# Editing a nanobody against an MgtE intracellular domain-containing protein

The target is a magnesium transporter MgtE intracellular domain-containing protein from Candidatus Woesebacteria: MSKLFYDHLITLDNLEREISKITETPEEKEEIWQIIDEMVHHRVLGCILDRLPKEHHHQFLSLFYECPYDEKILQFIEELVEDDIEDLIKKETKVFSQEILQEIFRKG

Our starting nanobody, numbered sequentially rather than by an antibody scheme: QVQLQESGGGLVQAGGSLRLSCAASGSSFIFYDMGWYRQAPGKQRELVAHSLLEEYVFYADSVKGRFTISRDNAKNTVYLQMNSLKPEDTAVYYCNAYRINASGESQQYWGQGTQVTVSS

The predicted pose of the binder on its target:
Amino acid sequence: MSKLFYDHLITLDNLEREISKITETPEEKEEIWQIIDEMVHHRVLGCILDRLPKEHHHQFLSLFYECPYDEKILQFIEELVEDDIEDLIKKETKVFSQEILQEIFRKG
Amino acid sequence: QVQLQESGGGLVQAGGSLRLSCAASGSSFIFYDMGWYRQAPGKQRELVAHSLLEEYVFYADSVKGRFTISRDNAKNTVYLQMNSLKPEDTAVYYCNAYRINASGESQQYWGQGTQVTVSS
């Protein structure tokens, strides 16, 4: 079951492997992933809100918070945003993932 | 897990003001997207105002310019300042907190609601 409307657009498997290498307990891993998932959430919503006309922001947020996994959310966005929003979400989350990986390697 | 407790509802005359408060207990308040919803009798619950990060604050058209959402992270509290109240603002107002858990699942928490009644 999809947990969020954008889950199929993101891949964090490489980041999961690297985080598993640097965490000692399941509790540490869970805390890090909670932060990562929240950051991804805000990055994706920000990406959408930056491109969605402002008069549609309230309706988008209403749809999202009522049913975050609903496929209709993406359909709504795609009808109103001229850019390829799916590609933009993929790119934004890839950049985010690379930023976190660089931080992991820096601290080592 | 967060528990939400609303306060500040009541009876007020049209044109008046109220400030609703929603105190959150639990950890990690700063990670929650906070919002206010309302439900009038016989109507669906509707989003009134929402705070997503500091730069993304949103209002229903029916309250824009009259209502202001704000949050105080030091007190783990979100507010809804309601000015120029109208009888059509009469509803039960609910505080909502949203976050994604460590498994990537959406979690929502609701207060029990506070009644706002605006008399003409």

Every structure and binding outcome here comes from computation, not from experiment.

1. The thing to know about D33E is that it greatly weakens the predicted interaction. In the starting design, our first reference, D33 in CDR1 hydrogen-bonds to the target's H41, H42 and Y65. With glutamate, the binder cannot be placed reliably. The charge is unchanged, so this polar site probably needs the shorter reach.

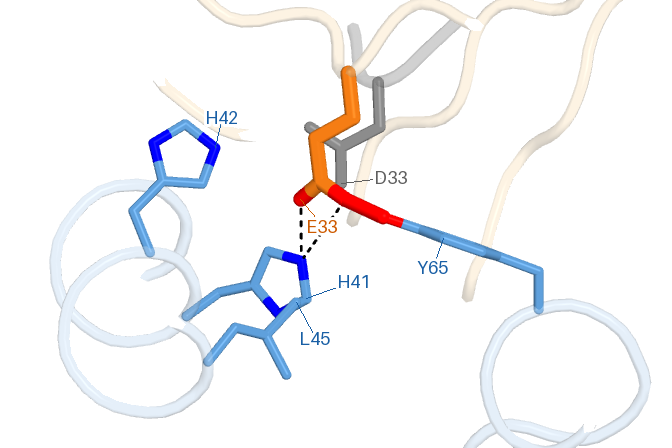
D33E beside target H41, H42, L45 and Y65, with the old side chain gray, the new one orange and target residues blue. In every panel, a dashed line is a polar contact in that particular model; the discussion ignores those that don't recur across predictions.

2. Let's talk about N101K/E105Q. It hardly changes predicted binding, so the reference stays. In CDR3, either residue at 101 only grazes the target's Q34 and D37, while Q105 loosens the contact with target K3. Charge at these positions seems to matter little.

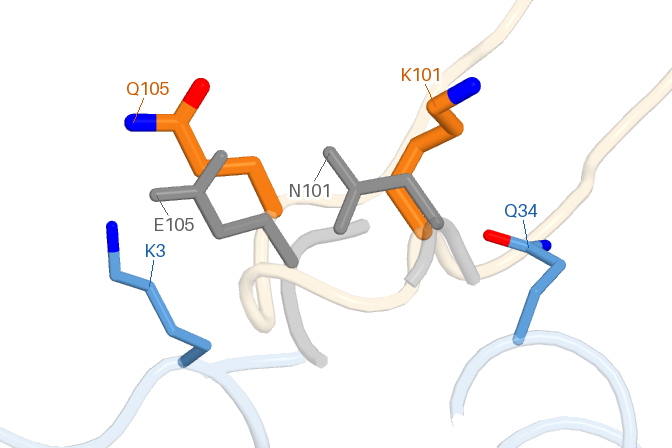
N101K/E105Q with target K3 and Q34.

3. For this binder, Y98F helps predicted binding, and the candidate becomes the reference. Both CDR3 rings lie against the target's H41, F64, Y65 and P68, so these contacts don't explain the gain. Perhaps this largely nonpolar patch prefers a ring without a hydroxyl. The gain comes although binder R99 loses its salt bridge to target E38.

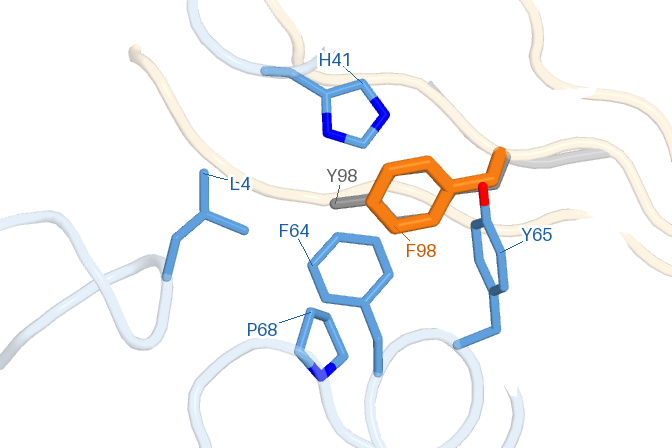
Y98F with target L4, H41, F64, Y65 and P68.

4. The thing to know about F98L/G104L is that it sharply weakens the predicted interaction, leaving no trustworthy pose. The candidate gives up the ring at 98 and the CDR3 glycine whose backbone hydrogen-bonds to target D37. Either loss could be responsible.

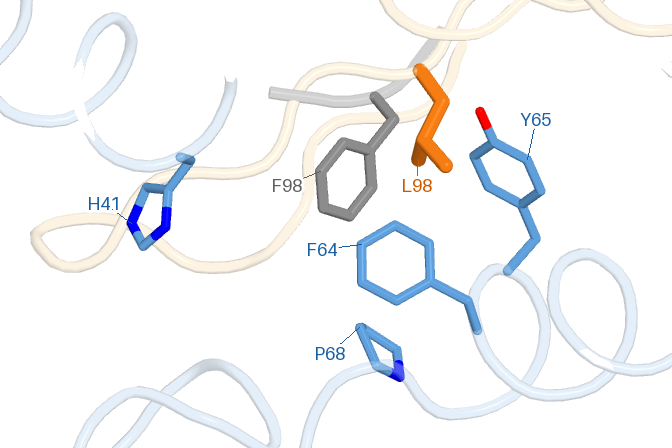
F98L with target H41, F64, Y65 and P68.

5. Let's talk about I30S/I100V. It helps predicted binding, and we carry both edits forward. Position 30 in CDR1 stays clear of the target. In CDR3, the smaller valine keeps isoleucine's contacts with target L4, D37 and H41, though backbone hydrogen bonds to Q34 and E38 drop out. Binder S106 gains a backbone hydrogen bond to target S2. The loop may settle better, but we can't credit either edit alone.

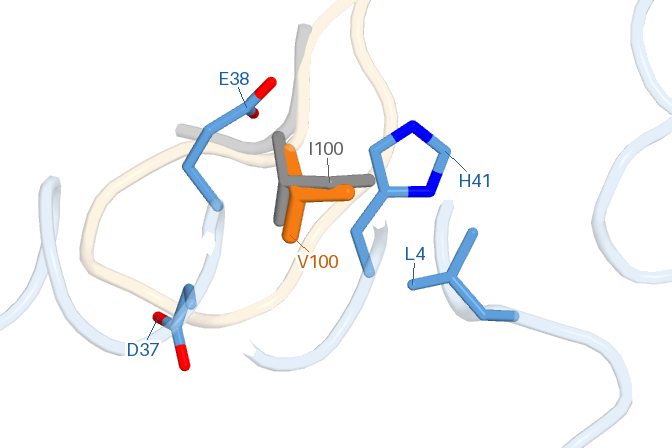
I100V with target L4, D37, E38 and H41.

6. For this binder, L52Y/S106A badly hinders predicted binding. In CDR2, L52 rests against target L45, whereas tyrosine reaches L49, L61 and Y65 and makes a backbone hydrogen bond to H42. Alanine at 106 keeps target P68 but loses the hydrogen bonds to S2. The ring may be too bulky, or those lost bonds may matter.

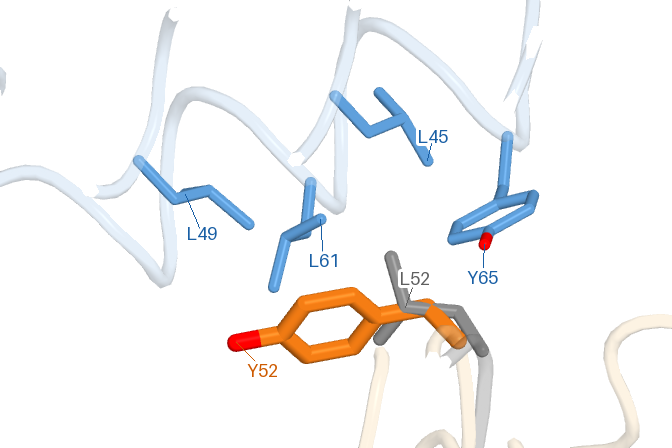
L52Y with target L45, L49, L61 and Y65.

7. The thing to know about F58L/F98L is that it greatly weakens the predicted interaction. In the reference, F58 in CDR2 covers the target's H57, H58 and L61. With both rings replaced, no dependable pose emerges. F98L is shared with candidate 4, which makes it a suspect, though neither candidate isolates it.

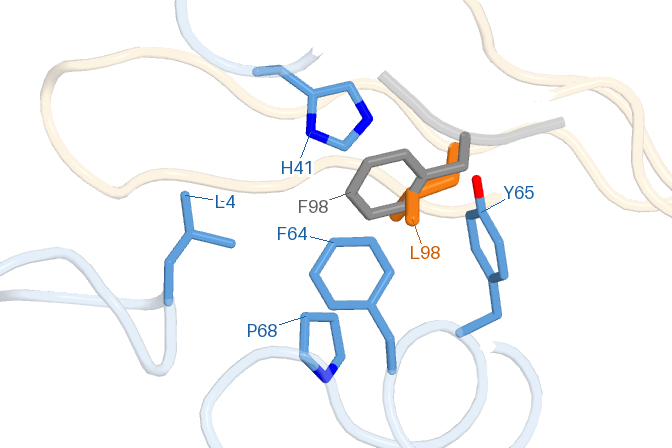
F98L with target L4, H41, F64, Y65 and P68.

8. Let's talk about D33L/G104Y. It severely hurts predicted binding, and the binder's placement becomes uncertain. Leucine cannot make aspartate's hydrogen bonds to target H41, H42 and Y65, and tyrosine may crowd the loop's approach to target D37. We can't separate the two effects.

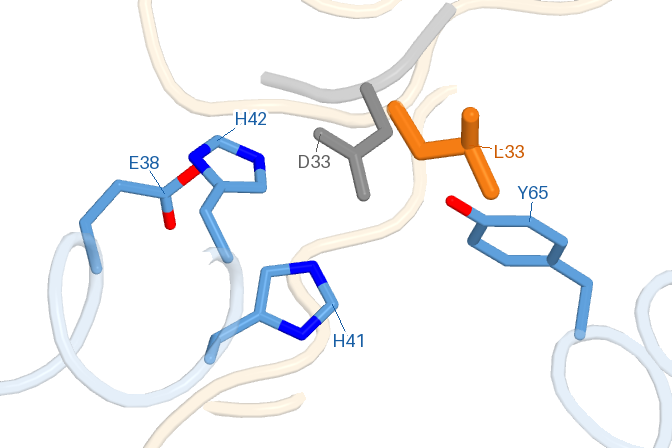
D33L laid onto the earlier design's pose, with target E38, H41, H42 and Y65.

9. For this binder, N101T hinders predicted binding. Asparagine only brushes the target's Q34 and D37, and threonine only D37. Further along the loop, though, G104 loses its hydrogen bond to target D37, and S106 loses its backbone pairing with S2 and its contact with P68. A side chain that branches next to the backbone may reshape CDR3, as the tolerated lysine apparently does not.

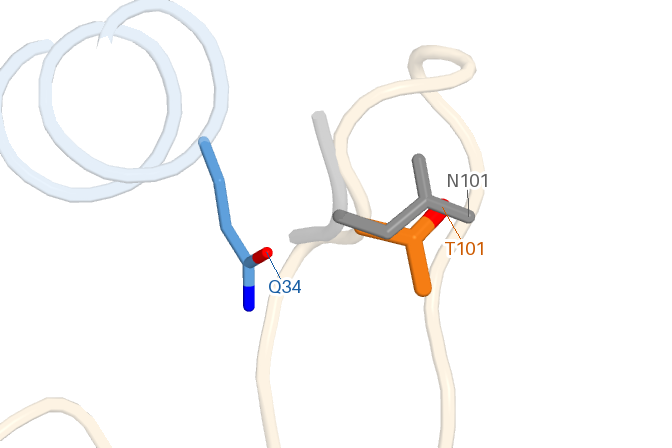
N101T with target Q34.

10. The thing to know about F58D/F98K is that it drastically weakens the predicted interaction. Both rings lie on largely nonpolar target surface, and neither charged replacement keeps a lasting contact. The binder shifts, and its D33 loses its hydrogen bonds. Burying charges at these sites is probably costly.

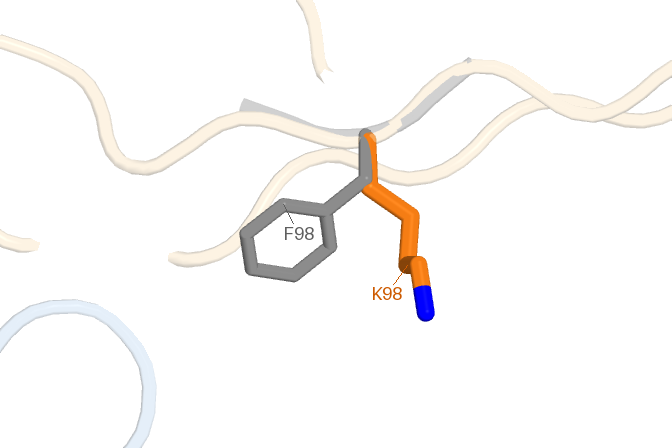
F98K, with the old binder laid onto the new pose and no target residue close enough to draw.

11. Let's talk about L52W. It hurts predicted binding. Tryptophan extends leucine's contact with target L45 to H42 and L49, but the binder moves, and its D33 loses the hydrogen bonds to target H41 and H42. The large ring seems to gain local contact at the expense of the overall fit.

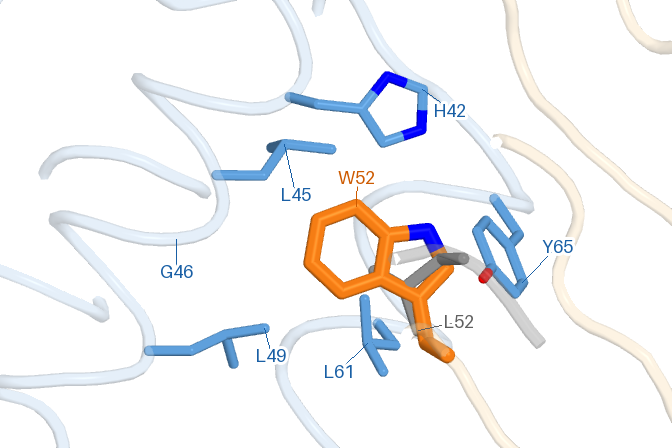
L52W with target H42, L45, G46, L49, L61 and Y65.

12. For this binder, F58V/S106P helps predicted binding, and we have a new reference. Valine keeps target H57 and L61, while binder A60 picks up H58. Proline trades serine's hydrogen bonds to target S2 for contact with K3 and L4, still touching P68, and may stiffen CDR3. Binder Y56 also regains a hydrogen bond to target D50. The credit belongs to the pair, but evidently 58 need not be aromatic.

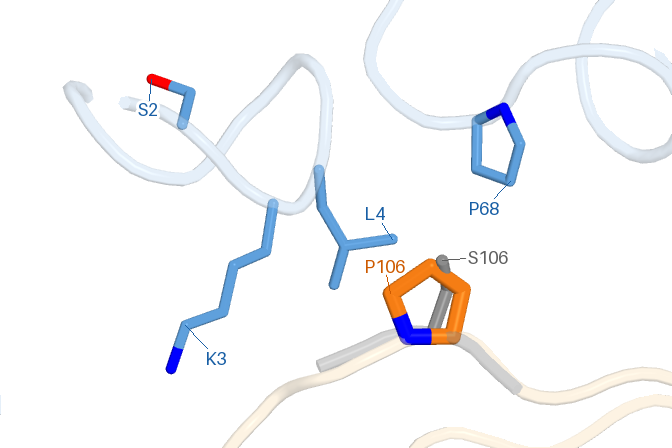
S106P with target S2, K3, L4 and P68.

13. The thing to know about H50F/Q108F is that it leaves the predicted interaction about the same, so the reference stands. In CDR2, either ring at 50 meets target Y65. In CDR3, F108 swaps a hydrogen bond to that tyrosine's backbone for packing against Y65 and P68, while binder F98 loses P68. Gains and losses may cancel.

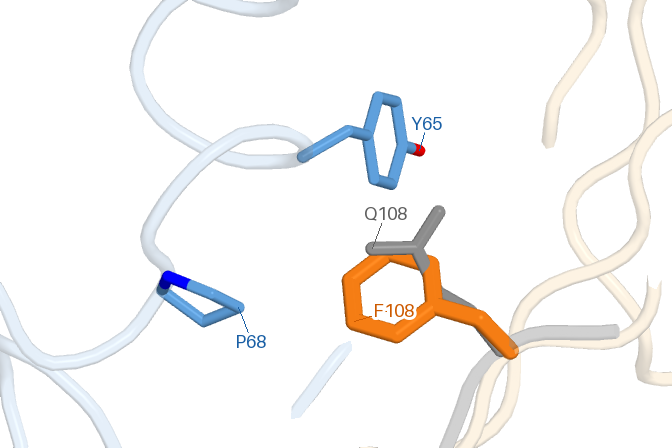
Q108F with target Y65 and P68.

14. Let's talk about F98G. It greatly hurts predicted binding. The ring's packing against target H41, F64, Y65 and P68 gives way to a backbone hydrogen bond to Y65. The pose shifts, and binder D33 lets go of target H41 and H42. This single edit suggests that the ring anchors its neighbors too.

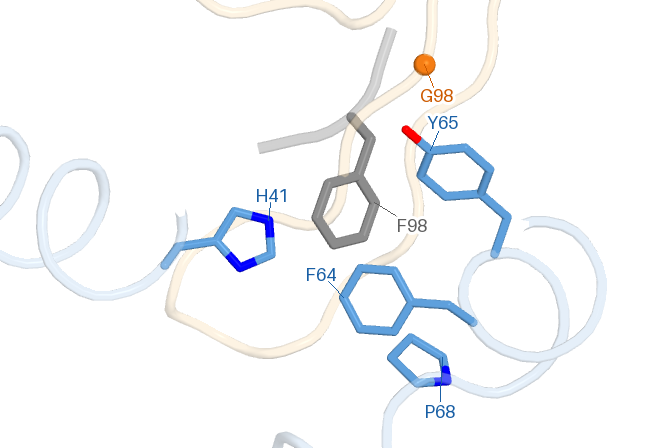
F98G with target H41, F64, Y65 and P68.

15. For this binder, L52Y/R99Y strongly hinders predicted binding. Y52 leaves the target's H42 and L45 for L49 and L61, and binder Y56 loses target G46. In CDR3, Y99 leans on target Q34, which arginine only skims. Given candidates 6 and 11, bulk at 52 is the likelier cause, though R99Y may contribute.

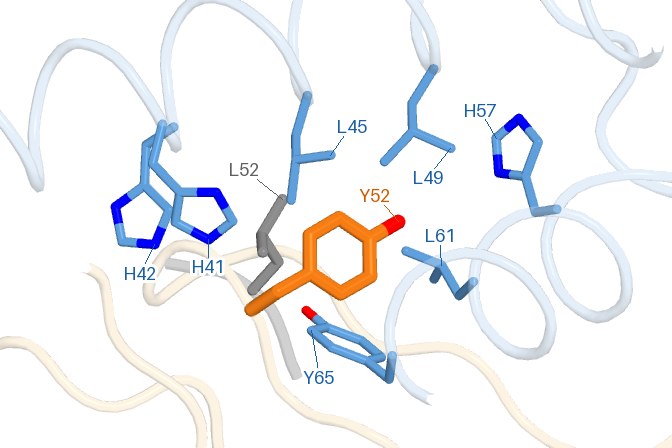
L52Y with target H41, H42, L45, L49, H57, L61 and Y65.

16. The thing to know about F98A is that it greatly weakens the predicted interaction. Of the ring's target partners, alanine reaches only Y65. Again the binder shifts, and its D33 loses the bonds to target H41 and H42. A methyl group is apparently too small to fill this site.

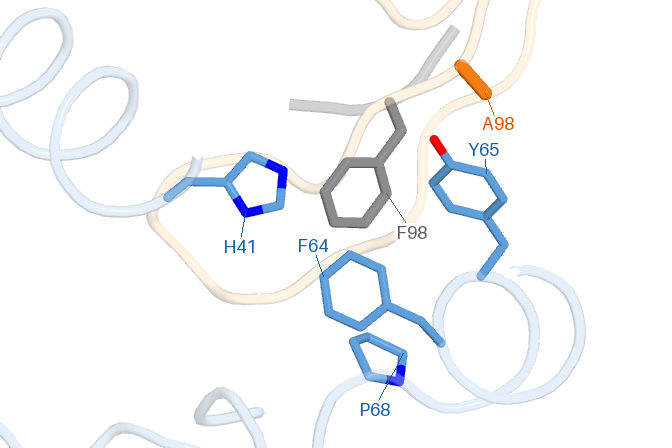
F98A with target H41, F64, Y65 and P68.

17. Let's talk about L52M. It makes little difference to predicted binding, and we keep leucine. Methionine touches the same target residues, H42 and L45. A flexible nonpolar chain of similar size seems to fit where the aromatic rings struggle.

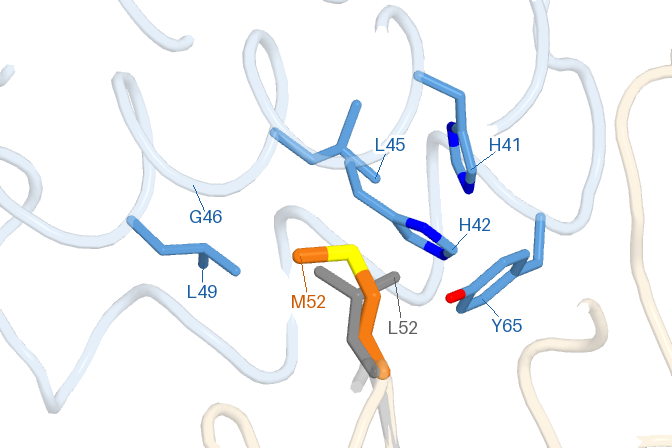
L52M with target H41, H42, L45, G46, L49 and Y65.

The best design is candidate 12, carrying I30S/F58V/Y98F/I100V/S106P. It has a confidently modelled interface and is predicted to bind far better than the start: QVQLQESGGGLVQAGGSLRLSCAASGSSFSFYDMGWYRQAPGKQRELVAHSLLEEYVVYADSVKGRFTISRDNAKNTVYLQMNSLKPEDTAVYYCNAFRVNASGEPQQYWGQGTQVTVSS

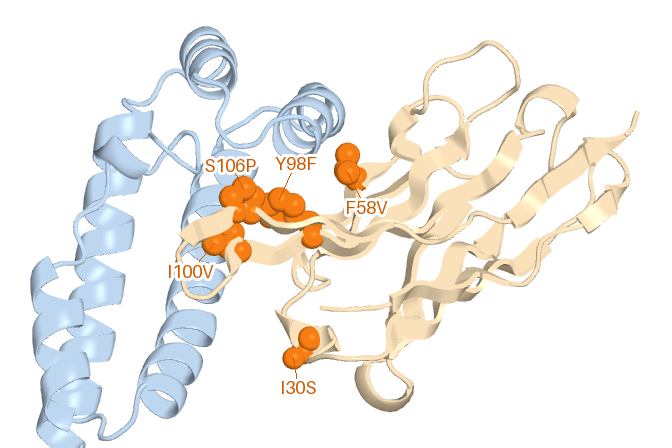
The final complex, with the target pale blue, the binder pale orange and the side chains that differ from the start as orange spheres.

So what does this target want? Above all, the predictions favor phenylalanine at binder position 98, against target H41, F64, Y65 and P68, and aspartate at 33, hydrogen-bonding to target H41, H42 and Y65. In CDR2, they favor leucine or methionine at 52, facing target H42 and L45, and a nonpolar residue at 58, facing H57 and L61. In CDR3, they favor valine at 100 and proline at 106 near target L4, each gained alongside another edit, with G104 kept beside target D37.

The predictions argue against shrinking 98, lengthening 33, putting a large ring at 52 or placing threonine at 101. Charges at 58 and 98 and bulk at 104 also look unfavorable, though they appear only in paired edits. Across these candidates, added contacts don't make up for dislodging the binder's D33 and F98.